Reading the interface of a minibinder and a MarR-type protein

The surface covered by the starting binder is a patch of helices and loops, where exposed leucines and backbone groups lie among polar and charged side chains. It belongs to an HTH marR-type domain-containing protein from Bacteroidota, possibly one domain of a longer chain. The binder has 92 residues and meets it through its second and third helices. All structures and binding changes here are computed predictions, not observations.

Target sequence: MRLKYVEEVRAFSRFYTVFSGILNKHFLKSKYTLVETRVMHSAYIKDGVMPSEIVTILNIDKSYLSRILTSLEKRKVIEKIESKKDGRSVNIRITNFGRHEFEKLTKASNKEVEGLLVNLTDAECERLVKKMHEIKELLEASRSAQPVRSLKQR

Starting binder: HKKKKDDDDEEEFEELLSELESELEEIVEEARHAANHQEALILQDEFHKKLIEGYELVDEHAKDHNIKEQRKRIYKLGEKYHDKFKKIFLKL

A model of the two together, with the target as the first chain:
Amino acid sequence: MRLKYVEEVRAFSRFYTVFSGILNKHFLKSKYTLVETRVMHSAYIKDGVMPSEIVTILNIDKSYLSRILTSLEKRKVIEKIESKKDGRSVNIRITNFGRHEFEKLTKASNKEVEGLLVNLTDAECERLVKKMHEIKELLEASRSAQPVRSLKQR
Amino acid sequence: HKKKKDDDDEEEFEELLSELESELEEIVEEARHAANHQEALILQDEFHKKLIEGYELVDEHAKDHNIKEQRKRIYKLGEKYHDKFKKIFLKL
């Protein structure tokens, strides 16, 4: 019976949602939503990132991403450029303004994460990061092996 | 009401706040039926975007001396609905 494993994974998810600060009220003051910030991150680390890559990385609906990209473009955070491989598709480039905005968000996020680690030694941080990588690898392998399901859990 | 200009500004803001609350309630109700964390996350993102739009409308249209207080009232509304989202996430 696999119910015990499901219950333990769900319990960890609830713990991590609180631990990570994703439900922290101070995010209500930000000019960017969480998903918008993750889209900005994707464009920040890869110039010319394709919308399809962002859909895959973030596992979000294509039409929702399209609305976010339109909003970020209107706010001059990103721009759409033609793909060199295929002139019919567009790639995403973060602007200089968008880069400055994302770096401010990163600075705030880094301060938050520093607070989470304040009572850990360097050795404990290395151990934590290693375990987080192991969890990520297991979950990514499970996701790519799964058949298509309407109940897919993120 | 003391001055017509301030009464008009407050009346316009009360309409904005009422409309915003109605929209937030619809989003939270949809989130109660979310199948997973990803659906709830997207709906929370839409909720946050509505707050951002509310702040922008106040910044654009309110009298300068009212902006700070009106933004606080939007923030307090946001806190109310954020607490509802938190409960939904903790159940998923």

Each variant carries mutations in the binder and is compared with the parent, the best design up to that point.

What does His82Asn, in the third helix, do?

Result: The calculation disfavors it. Asparagine keeps the hydrogen bond to the target's Leu23 backbone and the contact with Leu28, but loses histidine's packing on Leu23 and Lys25. The smaller side chain probably covers this patch less well.

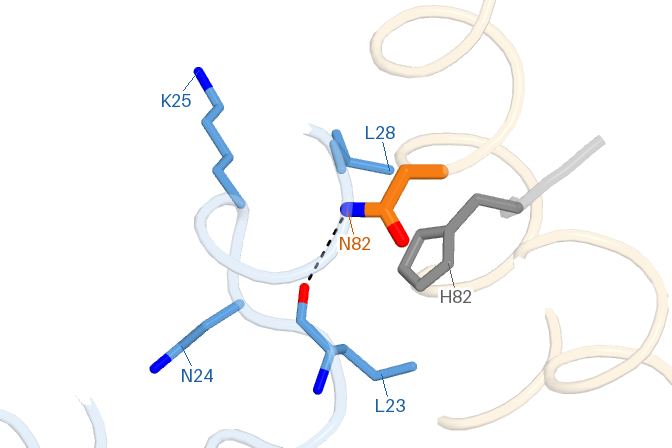
His82Asn beside target Leu23, Lys25 and Leu28, with the old side chain gray, the new one orange and target residues blue. In every panel, a dashed line is a polar contact in that particular model; only those that persist from model to model count as bonds in the text.

How do His48Trp, His82Trp and Lys91Gln fare together?

Result: The predicted effect is strongly negative. In the second helix, Trp48 still lies against target Phe27 and Thr33 but lacks histidine's hydrogen bonds to the Phe27 and Ser30 backbone. Trp82 loses target Lys25, and residue 91 loses its backbone bond to target Arg10. Bulk seems a poor substitute for well-placed hydrogen bonds, though the mutations cannot be judged separately.

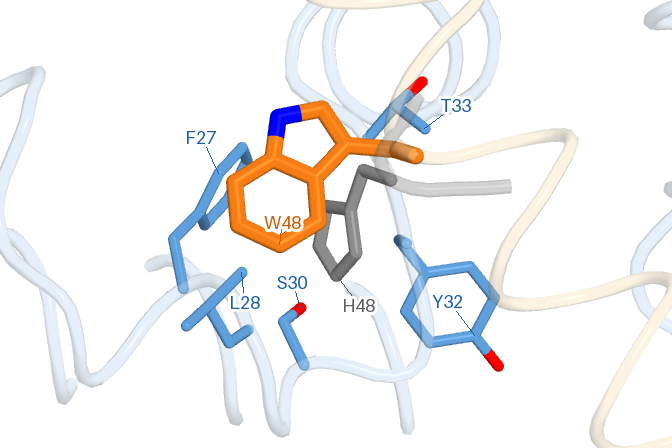
His48Trp with target Phe27, Leu28, Ser30 and Thr33.

What follows from Glu79Leu and Leu90Ala, both in the third helix?

Result: This variant is expected to be a much weaker binder. Leu79 adds target Leu28 to the existing Lys25 contact, while Ala90 loses a faint touch on target Arg14 and Val18. The binder shifts, and its His37 and Gln38 lose hydrogen bonds. Removing an acid beside a lysine may contribute.

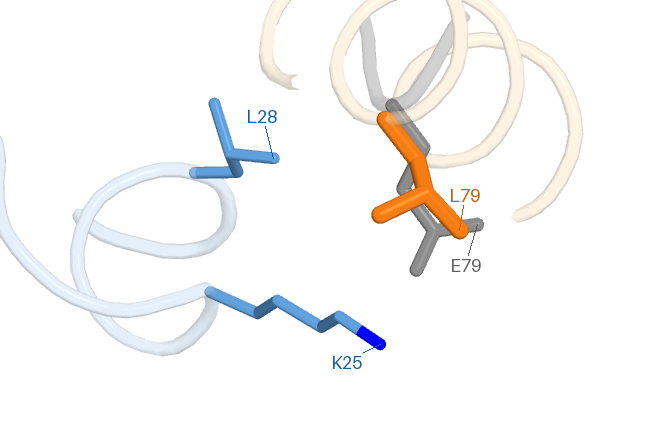
Glu79Leu near target Lys25 and Leu28, with the parent superimposed on the variant's pose.

How does the second helix take Phe47Leu, Leu51Arg and Tyr55Asp?

Result: The combination is disfavored by the calculation. All three original residues touch target Leu28, Phe47 most substantially. Leu47 and Asp55 make no lasting contact, while Arg51 bonds to the target backbone at Leu28 and Ser30. Those bonds apparently fail to repay the lost hydrophobic cover.

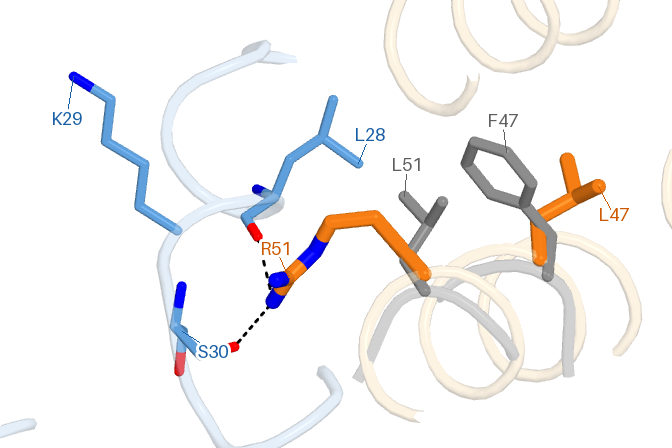
Leu51Arg and Phe47Leu beside target Leu28, Lys29 and Ser30.

What happens with Asp45Leu in the second helix and Leu92Glu at the chain's end?

Result: The predicted effect is severely negative, and no reliable binding arrangement emerges. The parent's Asp45 hydrogen-bonds to target Thr33, Tyr64 and the backbone of Leu34 and Val35, which a leucine side chain cannot do. Its Leu92 bonds through the backbone to target Arg10. Either mutation could be responsible.

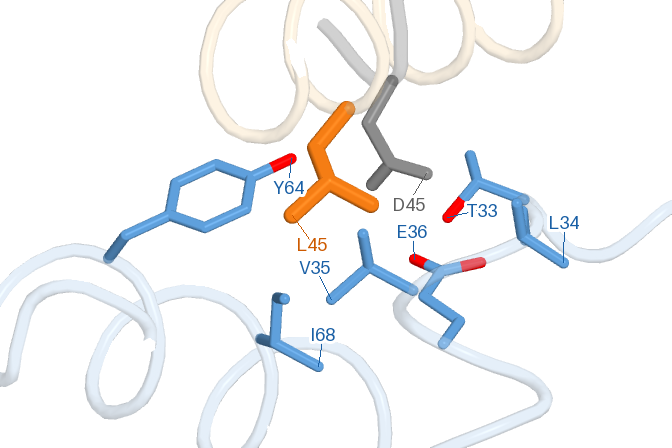
Asp45Leu among target Thr33, Leu34, Val35 and Tyr64, superimposed on the parent's pose.

And if Leu92Glu is paired with Glu79Asp?

Result: The calculation strongly disfavors this pair. Asp79 keeps its contact with target Lys25 and adds a salt bridge, but Glu92 loses the bond to target Arg10 and only grazes Arg14. Leu92Glu is a suspect in both variants, although it is never tested alone.

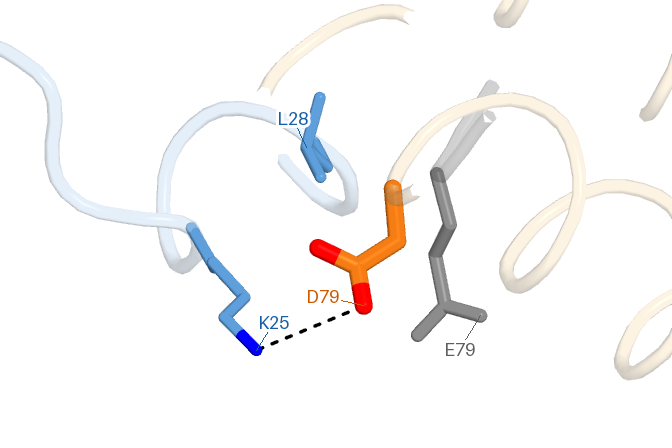
Glu79Asp with target Lys25 and Leu28.

What is the effect of Glu46Val, in the second helix?

Result: Predicted binding is essentially unchanged, and the parent stays. Valine gives up a salt bridge with target Arg67 but still rests on Tyr64. The charge therefore looks dispensable, though new contacts by binder Lys49 and Leu51 may compensate.

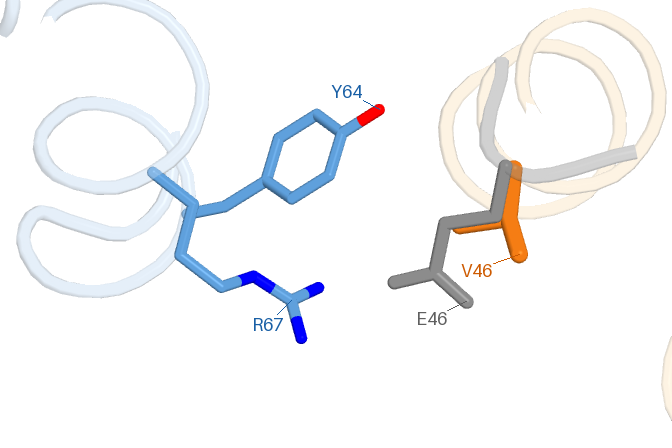
Glu46Val beside target Tyr64 and Arg67.

Where do Glu46Asp, Tyr75Phe and His82Asn lead?

Result: A weaker binder is expected. The shorter Asp46 reaches neither Tyr64 nor Arg67 of the target, and Asn82 retains only target Leu28. Phe75, in the third helix, preserves tyrosine's packing on target Leu28 and Lys29. His82Asn is disfavored by itself and may account for the decline.

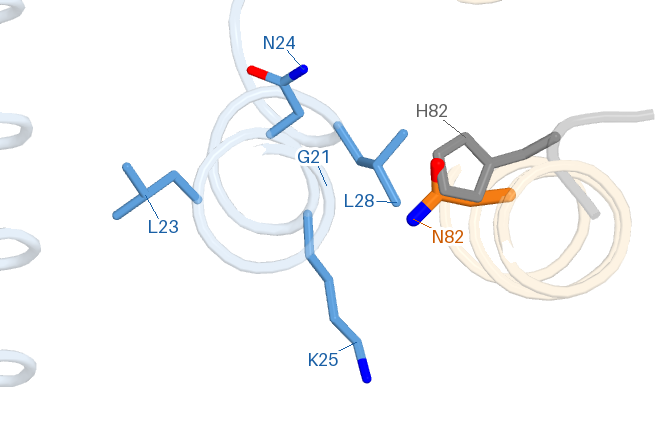
His82Asn near target Leu23, Asn24, Lys25 and Leu28.

What do Glu79Gln and Lys86His do in the third helix?

Result: Their predicted effect is large and negative. Neutral Gln79 leaves target Lys25, and residue 86 moves from target Leu23 to Val18. Binder residues 45, 48 and 82 each lose a hydrogen bond to the target backbone, suggesting a disturbance well beyond the mutated sites.

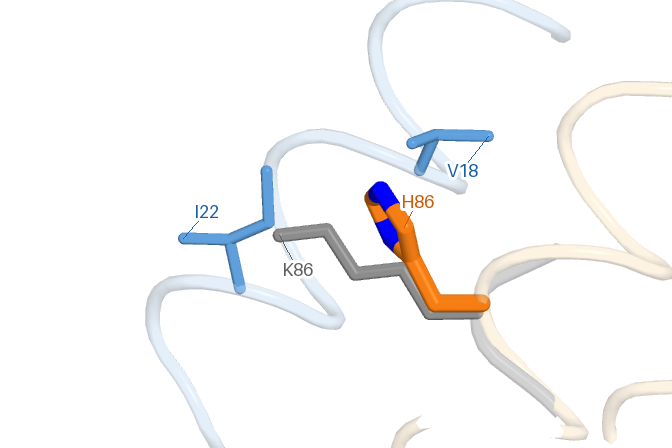
Lys86His near target Val18 and Ile22, with the parent superimposed on the variant's pose.

How does Gln44Tyr, in the second helix, compare?

Result: It is favored by the calculation and becomes the parent. Glutamine brushes target Ile22 and Leu23, and tyrosine brushes Leu23 and Leu28, while binder Leu51 settles on target Leu28. An aromatic ring plausibly suits these nonpolar neighbors, but such light contacts do not fully explain the gain.

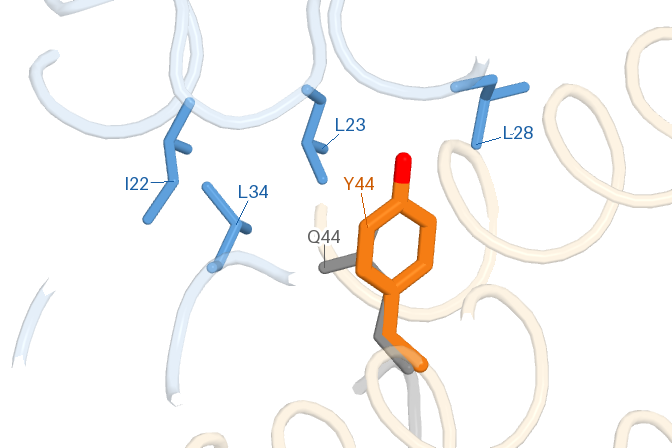
Gln44Tyr among target Ile22, Leu23, Leu28 and Leu34.

With Tyr44 in place, what does Tyr55Glu do?

Result: The predicted effect is about neutral, so it is not carried forward. Tyr55 only skims target Leu28, and glutamate finds no regular partner. This second-helix position appears peripheral.

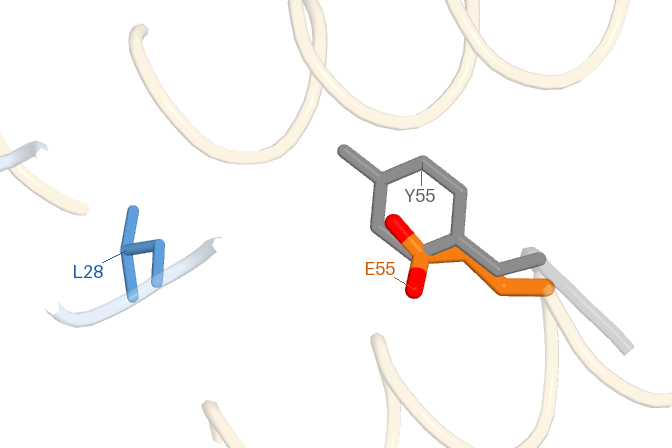
Tyr55Glu near target Leu28.

What comes of His48Gln?

Result: The variant is expected to bind more weakly. Glutamine keeps target Thr33 and bonds to the Leu34 backbone, but gives up histidine's bonds to Phe27 and Ser30 and its packing on Phe27 and Leu28. Binder Asp45 loses its own bond to target Leu34. Histidine's compact polar ring seems to supply both shape and hydrogen bonding here.

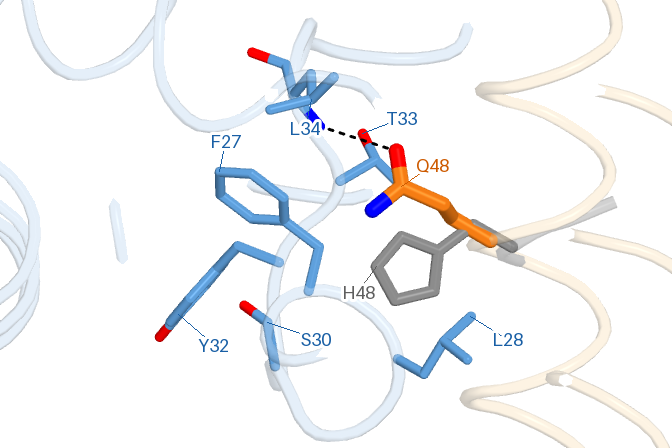
His48Gln with target Phe27, Leu28, Ser30, Thr33 and Leu34.

How do Gln38Asn and Lys49Arg fare in the second helix?

Result: The predicted effect is positive, and both join the parent. Where lysine makes only glancing contacts, Arg49 packs on target Thr33, Tyr64 and Ile68 and forms a salt bridge with Glu36, despite the nearby positive Arg67. Asn38 loses a bond to the target's Asn59 backbone in this model. Arginine's longer reach is the likelier benefit, but it is not isolated.

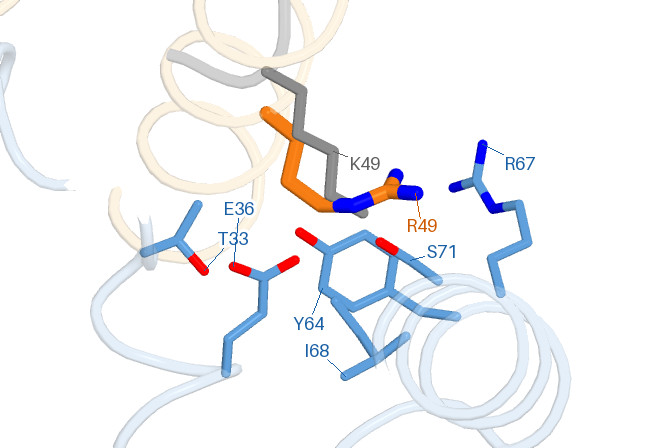
Lys49Arg with target Thr33, Glu36, Tyr64, Arg67 and Ile68.

What happens with Asp45Ser, Glu46Met and His82Gln?

Result: A stronger binder is expected, and all three are carried forward. Ser45 keeps only the target Val35 contacts from aspartate's network. Met46 drops the bonds to target Tyr64 and Arg67 but packs on both Tyr64 and Leu151, in the target's C-terminal tail. Gln82 loses target Lys25, holds Leu23 and Leu28, and adds a bond to the Asn24 backbone. Binder Glu30 also meets the tail, and Tyr44 now packs on and bonds to target Ile22. The gain may come from this wider interface and belongs to the set as a whole.

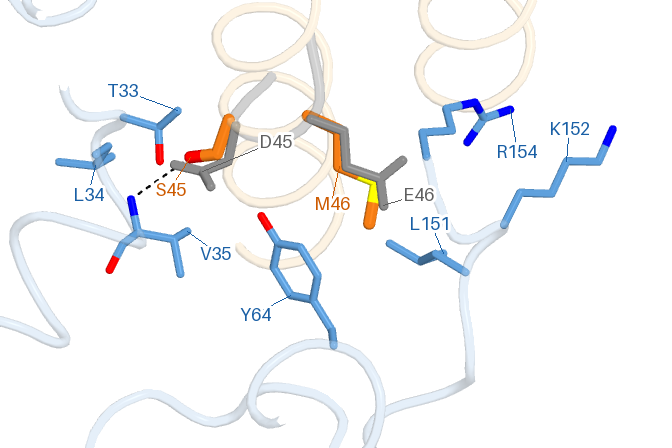
Asp45Ser and Glu46Met with target Val35, Tyr64 and Leu151.

What do Glu39Asp and Met46Leu do in the second helix?

Result: The calculation disfavors them. Asp39 loses glutamate's salt bridge to target Arg149, and Leu46 keeps target Tyr64 but not Leu151. Binder Ile27 and Glu30, in the first helix, lose tail contacts too. Both replacements are probably too short to hold the tail.

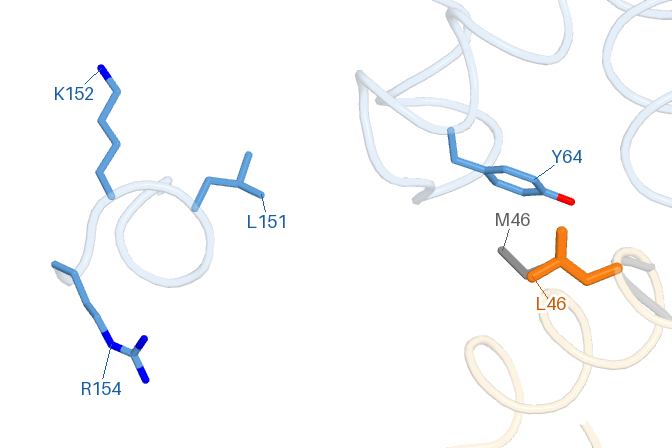
Met46Leu with target Tyr64, Leu151, Lys152 and Arg154.

What is the outcome of Tyr44Gln with Leu90Glu?

Result: The predicted effect is sharply negative, leaving no dependable model of the complex. The reversion removes a ring that by now lies against target Ile22, Leu23 and Phe27, and Glu90 places a charge near target Arg14 and Val18. Earlier designs dock with Gln44, so the reversion alone may not explain this.

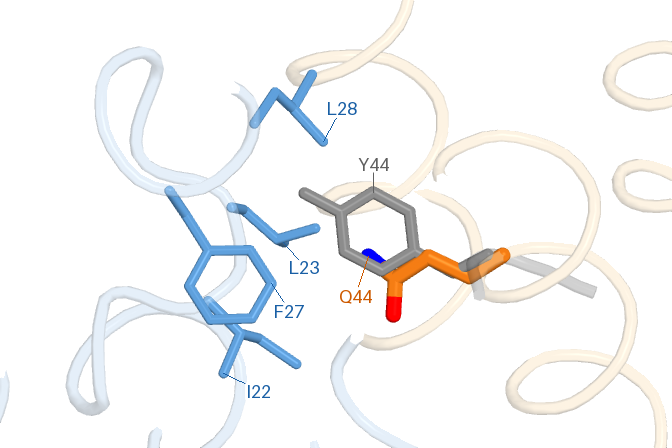
Tyr44Gln near target Ile22, Leu23 and Phe27, superimposed on the parent's pose.

How do Ser45Phe, Ile52Val and Glu79Trp fare?

Result: They are heavily disfavored by the calculation, which cannot place the binder with confidence. Phenylalanine may crowd the site where serine bonds to the target's Val35 backbone. Valine shortens a side chain resting on target Lys31 and Tyr32, and tryptophan cannot keep the salt bridge to target Lys25. Any of these could contribute.

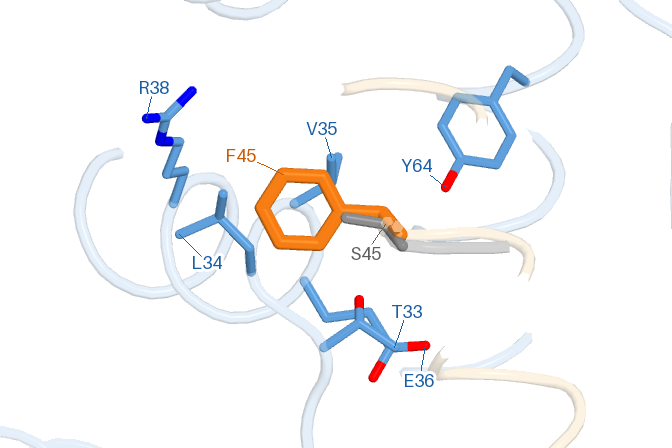
Ser45Phe among target Thr33, Leu34, Val35 and Tyr64, superimposed on the parent's pose.

What does Tyr44Leu do on its own?

Result: A far weaker binder is expected. Leucine keeps target Leu23 but loses the Ile22 backbone bond and the packing on Ile22 and Phe27. Contacts with the target's tail also disappear. Hydrophobicity alone seems insufficient without tyrosine's reach and hydroxyl group.

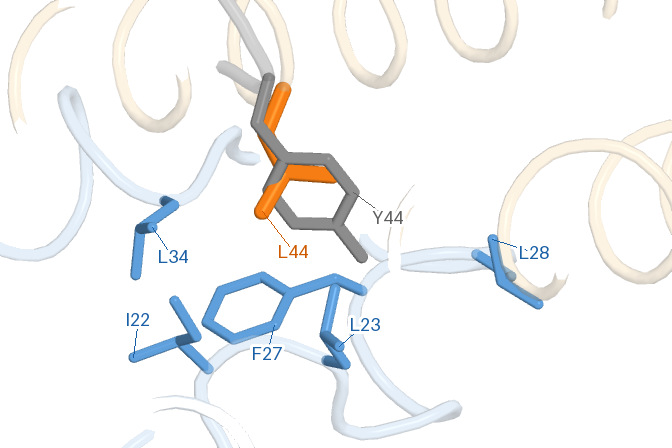
Tyr44Leu among target Ile22, Leu23, Phe27 and Leu28.

The best design overall carries Gln38Asn, Gln44Tyr, Asp45Ser, Glu46Met, Lys49Arg and His82Gln. It is predicted to bind far more strongly than the starting design, with a confidently modelled interface.

Final binder: HKKKKDDDDEEEFEELLSELESELEEIVEEARHAANHNEALILYSMFHRKLIEGYELVDEHAKDHNIKEQRKRIYKLGEKYQDKFKKIFLKL

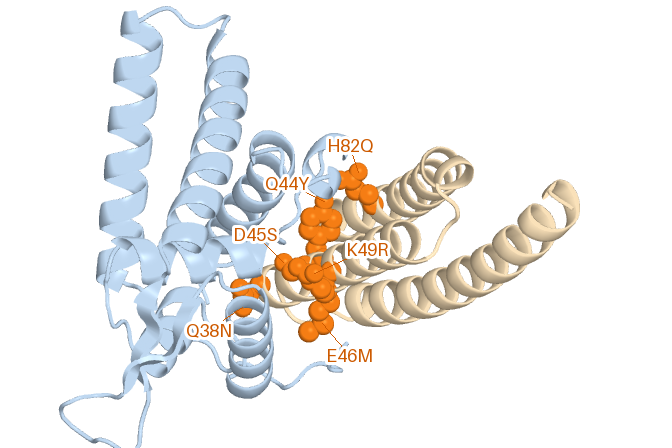
The final complex, with the target pale blue, the binder pale orange and the mutated side chains as orange spheres.

The predictions favor a binder that covers the target's Ile22, Leu23, Phe27 and Leu28 while hydrogen-bonding to the neighboring backbone. The clearest preferences are tyrosine at binder position 44, histidine at 48, and histidine or glutamine rather than asparagine at 82, with Phe47 adding hydrophobic cover. On evidence from combined mutations, they also favor a small polar residue at 45, methionine at 46 spanning target Tyr64 and Leu151, arginine at 49 facing target Glu36, and glutamates at 39 and 79 facing target Arg149 and Lys25. Position 55 appears tolerant. The changes to avoid, by these predictions, are leucine at 44, glutamine at 48 and, less certainly, large hydrophobic residues at 45, shorter side chains facing the tail, and replacement of Leu90 or Leu92.